The target is an acyl carrier protein from Streptomycetaceae.

Target sequence: MASFTLSEFKAVVDACFDGAEAAALEESVLDSEFADLGYDSLTVYEIVVRIQDEFSVRVPDEQLDELTTPGALIAYVDAQLAAA

Starting binder sequence: SERSEIRRRIREAIRREGAMDKALLPIAKRIKREYPDDEELLEGLFKVLRKVSRAHPEGPTEASIEDFIERFADFLEEGGYEDKQLRVLRRLQ

Backbone model:
């Protein structure tokens, strides 16, 4: 059964963009704000759209507004997969 | 015209927010809600912004705003999205 970890998140980012952005995503930055990592809000939204499609999960828009770090987003998606 | 109004609204939103991503996010969310099965419409928005951002790395300038407006309008026209574009933009009021 699928789970969603940093490894899966990096694969999605790599698929959306070149690998340079994915390579910057390490355990040490999971609590950093997306904006501080250089991700604008539309870029984050594009990543989330792909996650929803690839993993068949839902991230409501209002929930997404509160998921401001990679760690928070990863944990939310992983929890959604567990609840499926 | 409807296209002129749409371009004016997008232009004003970008100027108001001072950032294209912040101005375009509500539009992207609306497109996803209204057209959940139309992957190409939303992908077109992402692609146009990415292309404009690469061409204008210094951020939102009048040149970058006009470049985005022209490219997105061309995308919508070529894809036959006029009705969808109007609905999305009207609901942002």
């Amino acid at each position: 059964m699928a789970s969603f970890t940093l490894s899966e998140f990096k694969a999605v980012v790599d698929a959306c963009f070149d690998g340079a952005e994915a390579a910057a995503l390490e355990e040490s930055v999971l609590d950093s704000e997306f904006a501080d990592l250089g991700y604008d809000s539309l870029t984050v939204y594009e990543i989330v759209v792909r996650i929803q499609d690839e993993f068949s999960v839902r991230v409501p828009d209002e929930q997404l507004d509160e998921l401001t770090t990679p760690g928070a987003l990863i944990a939310y998606v992983d929890a959604q997969l567990a609840a499926a | 015209s409807e296209r002129s109004e749409i371009r004016r609204r997008i232009r004003e939103a970008i100027r108001r927010e001072g950032a294209m991503d912040k101005a375009l996010l509500p539009i992207a969310k609306r497109i996803k809600r209204e057209y959940p099965d139309d992957e190409e419409l939303l992908e077109g928005l992402f692609k146009v912004l990415r292309k404009v951002s690469r061409a204008h790395p210094e951020g939102p300038t009048e040149a970058s705003i006009e470049d985005f407006i022209e490219r997105f309008a061309d995308f919508l026209e070529e894809g036959g999205y006029e009705d969808k574009q109007l609905r999305v933009l009207r609901r942002l009021q």

All structures and binding outcomes described here were predicted by computation, and none was measured in an experiment.

The first step, Arg50Phe in the binder's third helix, gave a predicted loss. Arg50 had formed a salt bridge with the target's Glu46, a pairing that an uncharged ring cannot make. The variant could not be placed on the target with confidence, so the role of the missing charge remained an inference. The starting design stayed on as the parent sequence, the best so far and the basis for the next change.

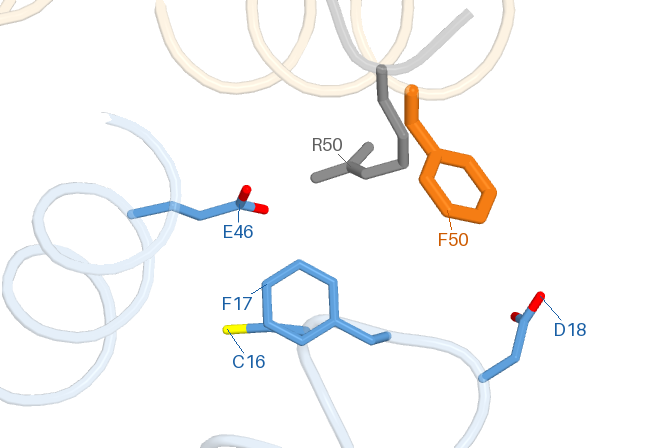
Arg50Phe is shown with the old side chain in gray, the new one in orange, and the target's Cys16, Phe17, Asp18 and Glu46 in blue. In every panel, a dashed line is a polar contact in that particular model; the description keeps to bonds found in a majority of the models.

Phe46Asp, one turn back along the same helix, was far inferior by the score. The binder's Phe46 had rested against the target's Leu42, Tyr45 and Glu46, and no reliable binding arrangement emerged without it. Aspartate probably failed in two ways, removing a broad nonpolar surface and bringing a negative charge toward the target's Glu46.

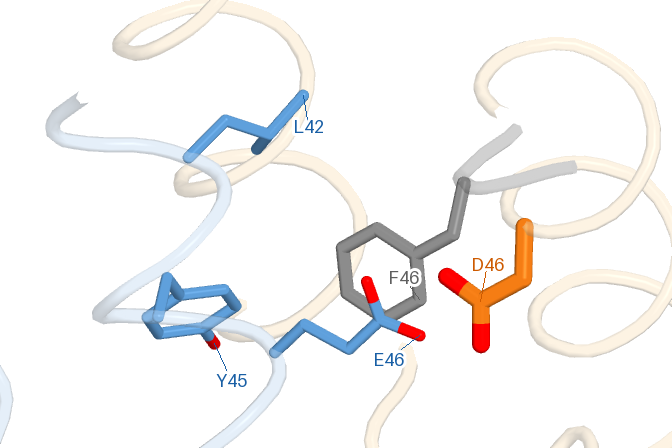
Phe46Asp is shown with the variant laid onto the earlier design's pose, beside the target's Leu42, Tyr45 and Glu46.

Glu39Arg left predicted binding about the same. The binder's Glu39, also in the third helix, had sat near the like-charged Asp53 of the target, whereas arginine lay against that aspartate and formed a salt bridge with it. Turning an apparent repulsion into an attraction brought no clear benefit, perhaps because water screened these charges. The change was not kept.

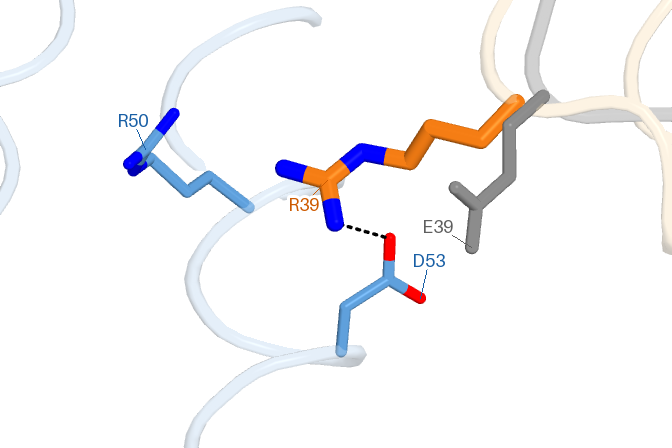
Glu39Arg is shown with the target's Arg50 and Asp53.

Glu39Asp was likewise neutral by the score. The shorter side chain kept a negative charge close to the target's Asp53. With glutamate, aspartate and arginine all faring alike, binder position 39 appeared to contribute little, and the parent sequence retained Glu39.

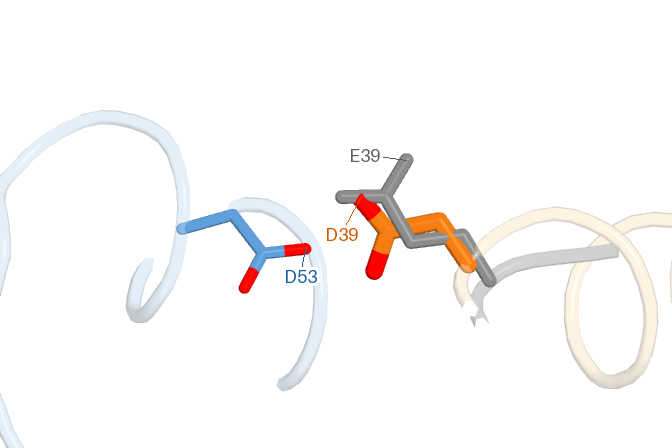
Glu39Asp is shown with the target's Asp53.

Leu49His, in the third helix, produced a large predicted gain. The binder's leucine had offered only nonpolar contact with the target's Leu42. Histidine preserved that contact and added a hydrogen bond to Asp40, in a nearby target loop, while the binder's Arg50 came to rest against the target's Phe17. The imidazole ring probably suited this boundary between nonpolar and acidic surface because it could both pack and donate a hydrogen bond. This variant became the parent sequence.

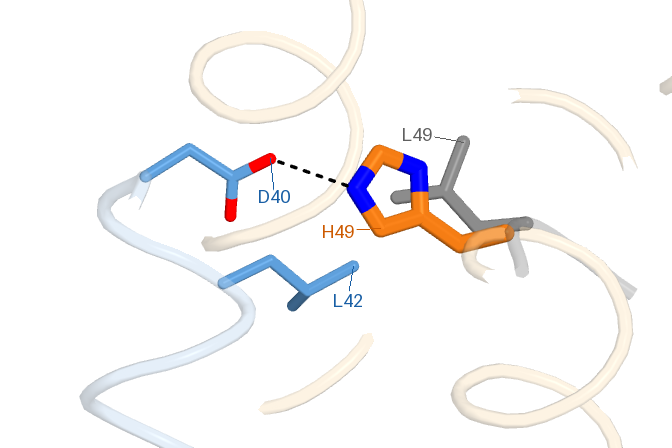
Leu49His is shown with the target's Asp40 and Leu42.

Lys32Val, in the binder's second helix, made no appreciable difference by the score. Lysine had formed a salt bridge with the target's Asp53, and valine instead lay against the target's Tyr45. Either the new nonpolar contact made up for the lost ion pair or neither mattered much. Lys32 was retained.

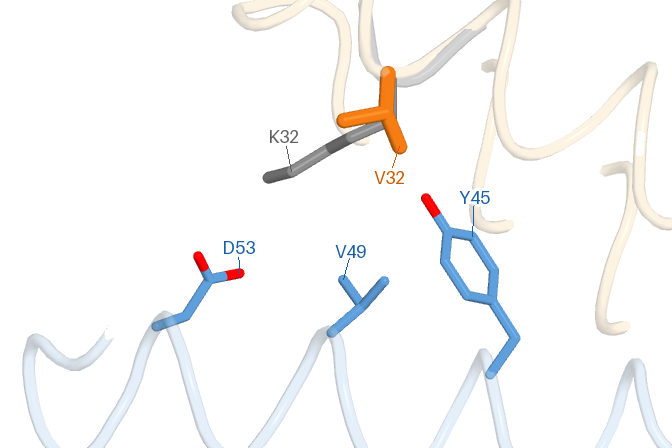
Lys32Val is shown with the target's Tyr45, Val49 and Asp53.

With Lys29Ile, one turn earlier in that helix, the prediction again held level. In the parent sequence, Lys29 lay against the target's Tyr45 and Asp61, and isoleucine touched the same residues. The hydrocarbon portion of lysine can serve as a packing surface, which may explain why an uncharged replacement did as well. The change was set aside.

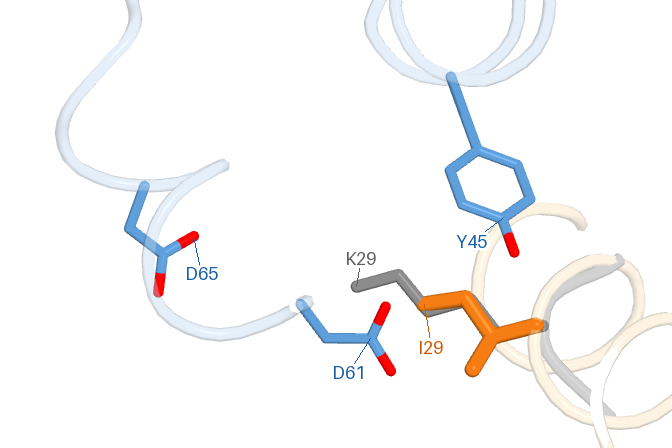
Lys29Ile is shown with the target's Tyr45, Asp61 and Asp65.

Lys22Leu, near the start of the second helix, brought neither a predicted gain nor a loss. Both side chains only grazed the target's Ser41. Elsewhere, the binder's Lys29 formed a salt bridge with the target's Asp65, a contact seen in the starting design but not in the current parent sequence. Its return came with no clear advantage, and Lys22 stayed.

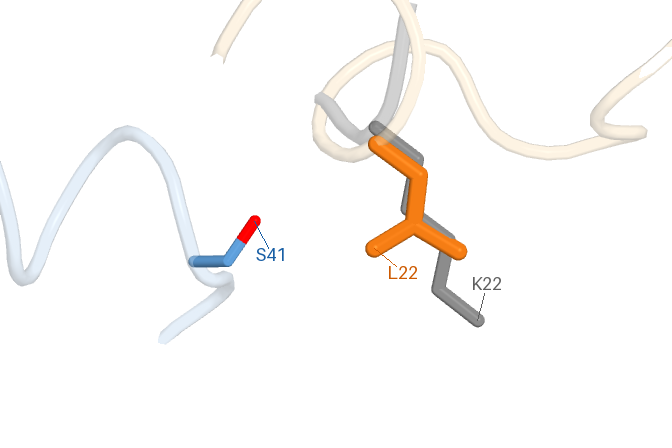
Lys22Leu is shown with the target's Ser41.

His49Lys was on a par with the parent sequence by the score. Lysine replaced histidine's hydrogen bond to the target's Asp40 with a salt bridge and still lay against the target's Leu42. This suggested that the position needed a side chain able to pack against the leucine while presenting a polar group to the aspartate, with a full positive charge adding little. His49 was carried forward.

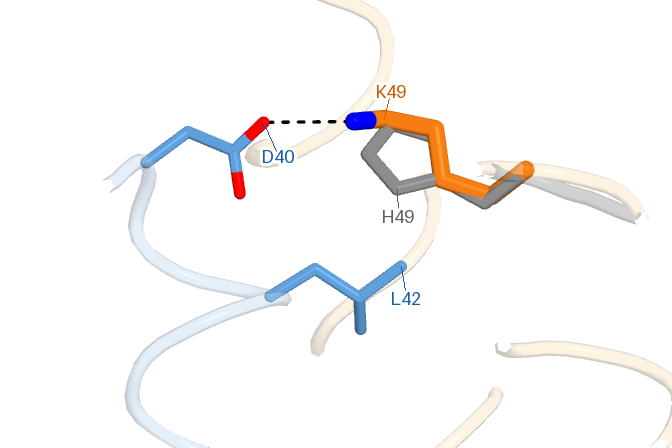
His49Lys is shown with the target's Asp40 and Leu42.

Phe46Lys caused a large predicted loss. Of the surface that phenylalanine had covered, lysine reached only the target's Glu46, giving up the target's Leu42 and Tyr45. The binder also lost the hydrogen bond from His49 to the target's Asp40 and the contact of Arg50 with the target's Phe17. Since both an acidic and a basic replacement fared badly, the likeliest reading was that position 46 needed nonpolar bulk, which may also have held its neighbors in place. Phe46 remained.

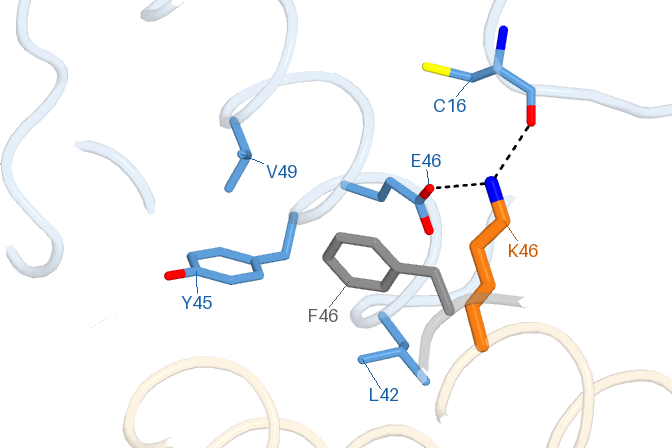
Phe46Lys is shown with the target's Cys16, Leu42, Tyr45, Glu46 and Val49.

For Lys22Val, predicted binding was essentially unchanged. Valine, like lysine and leucine before it, made only glancing contact with the target's Ser41. Binder position 22 seemed too peripheral for charge or shape to count, and the parent sequence stood.

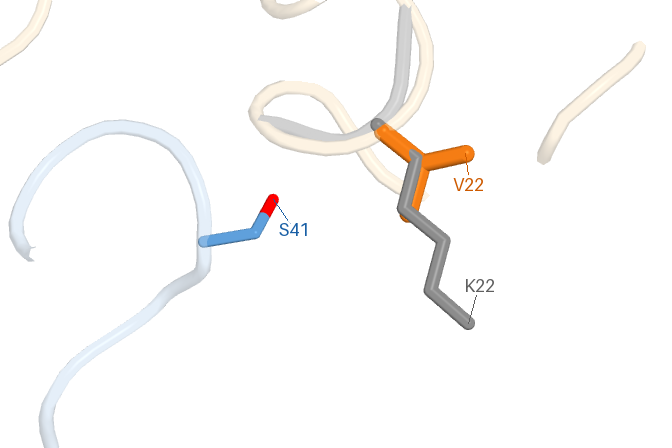
Lys22Val is shown with the target's Ser41.

Ala28Lys, in the middle of the second helix, was far inferior by the score. The alanine methyl group had sat against the target's Tyr45, and the lysine variant yielded no dependable model of the complex. A long, charged side chain may simply not have fitted where the two proteins approached so closely. The change was discarded.

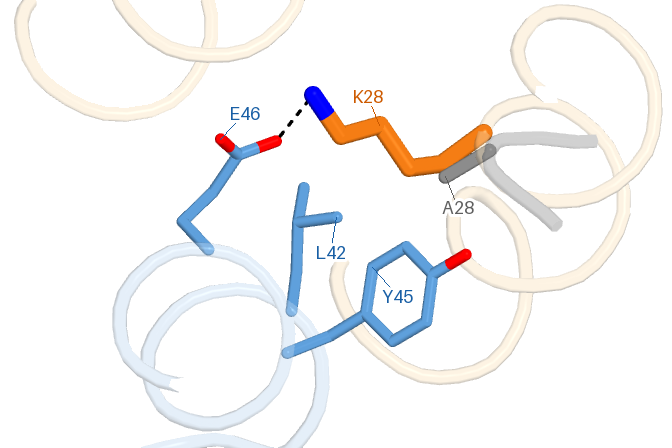
Ala28Lys is shown with the target's Leu42, Tyr45 and Glu46.

Ala28Val also gave a predicted loss, though a less severe one. Valine kept the contact with the target's Tyr45 and reached the target's Leu42 as well. The binder's Lys29 paired with the target's Asp65 and its Lys32 touched the target's Tyr45, but the binder's own Leu42 lost contact with the target's Val49. The added contacts thus did not translate into a better design. Both results at position 28 fitted a tight space in which extra bulk shifted the surrounding packing, and alanine was kept.

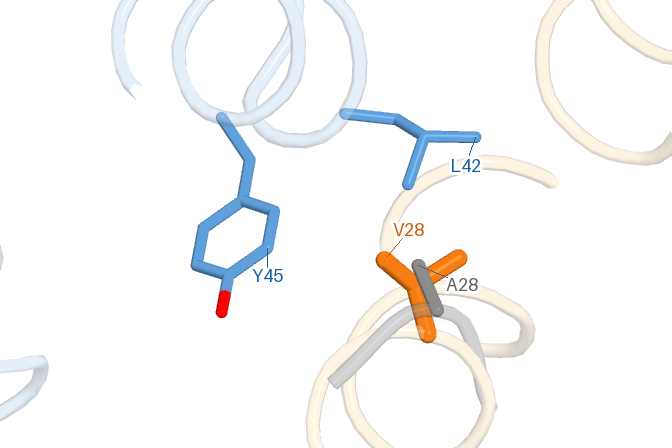
Ala28Val is shown with the target's Leu42 and Tyr45.

Leu42Phe, in the binder's third helix, proved inferior by the score. Leucine had lain against the target's Val49, and the ring touched both Val49 and Tyr45. The binder's Leu25 gained contact with the target's Leu42, its Glu43 formed a salt bridge with the target's Arg50, and its Glu39 and Glu43 no longer sat near like charges on the target. However, the binder's Phe46 lost contact with the target's Tyr45. The new ring may have displaced Phe46 from that tyrosine, at a cost the improved charge pattern could not repay. The binder kept its leucine.

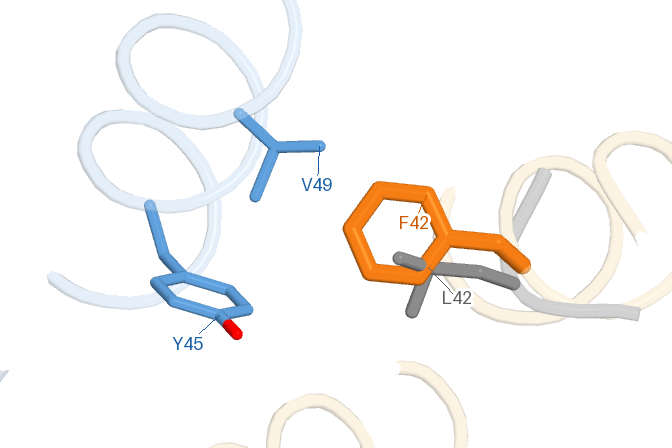
Leu42Phe is shown with the target's Tyr45 and Val49.

Tyr81Phe, in the binder's fifth helix, delivered a predicted gain. Neither residue made persistent contact with the target, and the differences appeared elsewhere. The binder's Lys29 and Arg33 formed salt bridges with the target's Asp65 and Asp61, respectively, and its Phe46 extended to the target's Val49. Removing the hydroxyl group may have adjusted how the binder's helices sat together, but the contacts did not reveal how the effect arose. The variant became the new parent sequence.

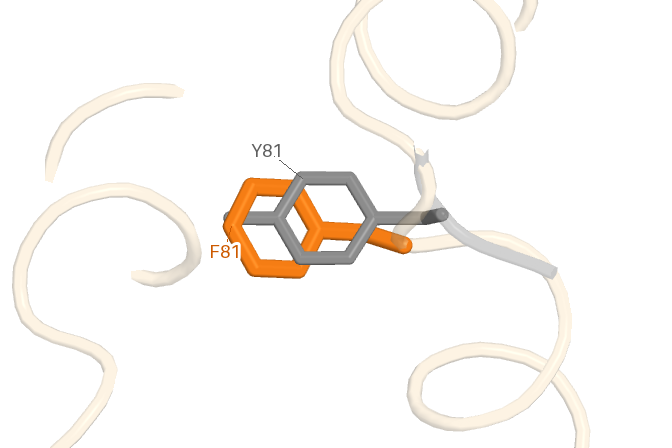
Tyr81Phe is shown with no target residue close enough to be drawn.

Asp21Gly, near the start of the second helix, resulted in a predicted loss. The binder's Asp21 had lain against the target's Asp40 despite their like charges, and had hydrogen bonded to both the side chain and the backbone of the target's Ser41. Glycine only brushed the target's Asp40 and Leu42. The hydrogen bonds were probably worth more than the repulsion cost, although glycine's flexibility could also have loosened the helix. Asp21 was retained.

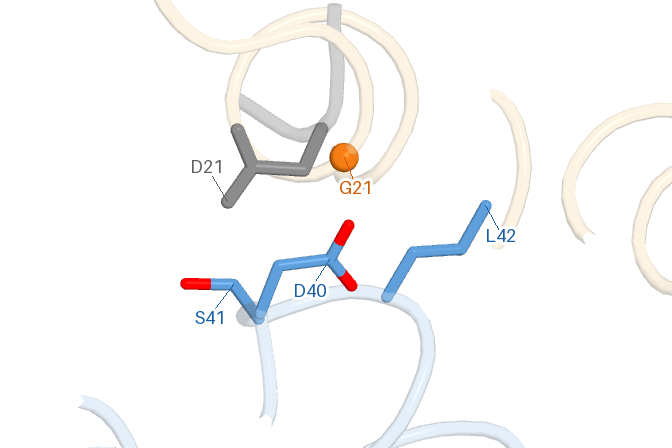
Asp21Gly is shown with the target's Asp40, Ser41 and Leu42.

The best design overall carried Leu49His/Tyr81Phe. It was far superior to the starting design by the score, and its interface was predicted with confidence.

Final binder sequence: SERSEIRRRIREAIRREGAMDKALLPIAKRIKREYPDDEELLEGLFKVHRKVSRAHPEGPTEASIEDFIERFADFLEEGGFEDKQLRVLRRLQ

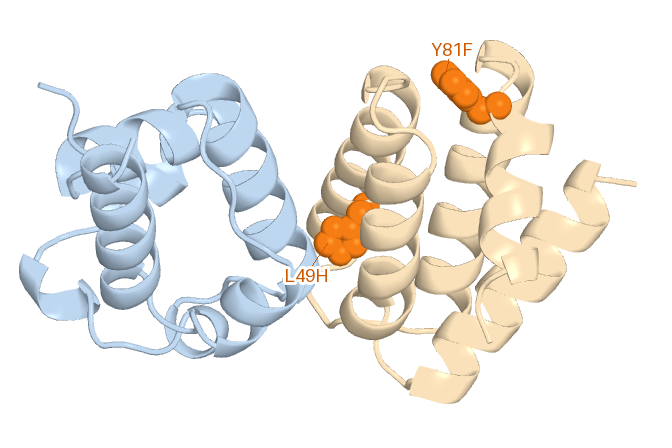
The whole final complex is shown with the target in pale blue, the binder in pale orange, and the side chains changed from the start, His49 and Phe81, as orange spheres.

The predictions favored a binder whose second and third helices closely covered the target's Leu42, Tyr45 and Val49. At the center, binder position 46 called for a large nonpolar side chain such as phenylalanine, flanked by a small alanine at 28 and by leucine rather than phenylalanine at 42. The binder's Leu24 and Leu25 completed this surface, though they were not varied.

Around that core, the predictions favored specific polar partners: histidine or lysine at binder position 49 to span the target's Asp40 and Leu42, aspartate at 21 to hydrogen bond with the target's Ser41, and arginine at 50 to pair with the target's Glu46. Away from the interface, phenylalanine was preferred to tyrosine at binder position 81. The final model also had salt bridges from the binder to the target's Asp18, Asp53, Asp61 and Asp65, but the changes tried at binder positions 22, 29, 32 and 39 made little difference, so an extra ion pair was no guarantee of a predicted gain. The changes to avoid were a charge at binder position 46, added bulk at 28 or 42, and removal of the polar side chains at 21 and 50.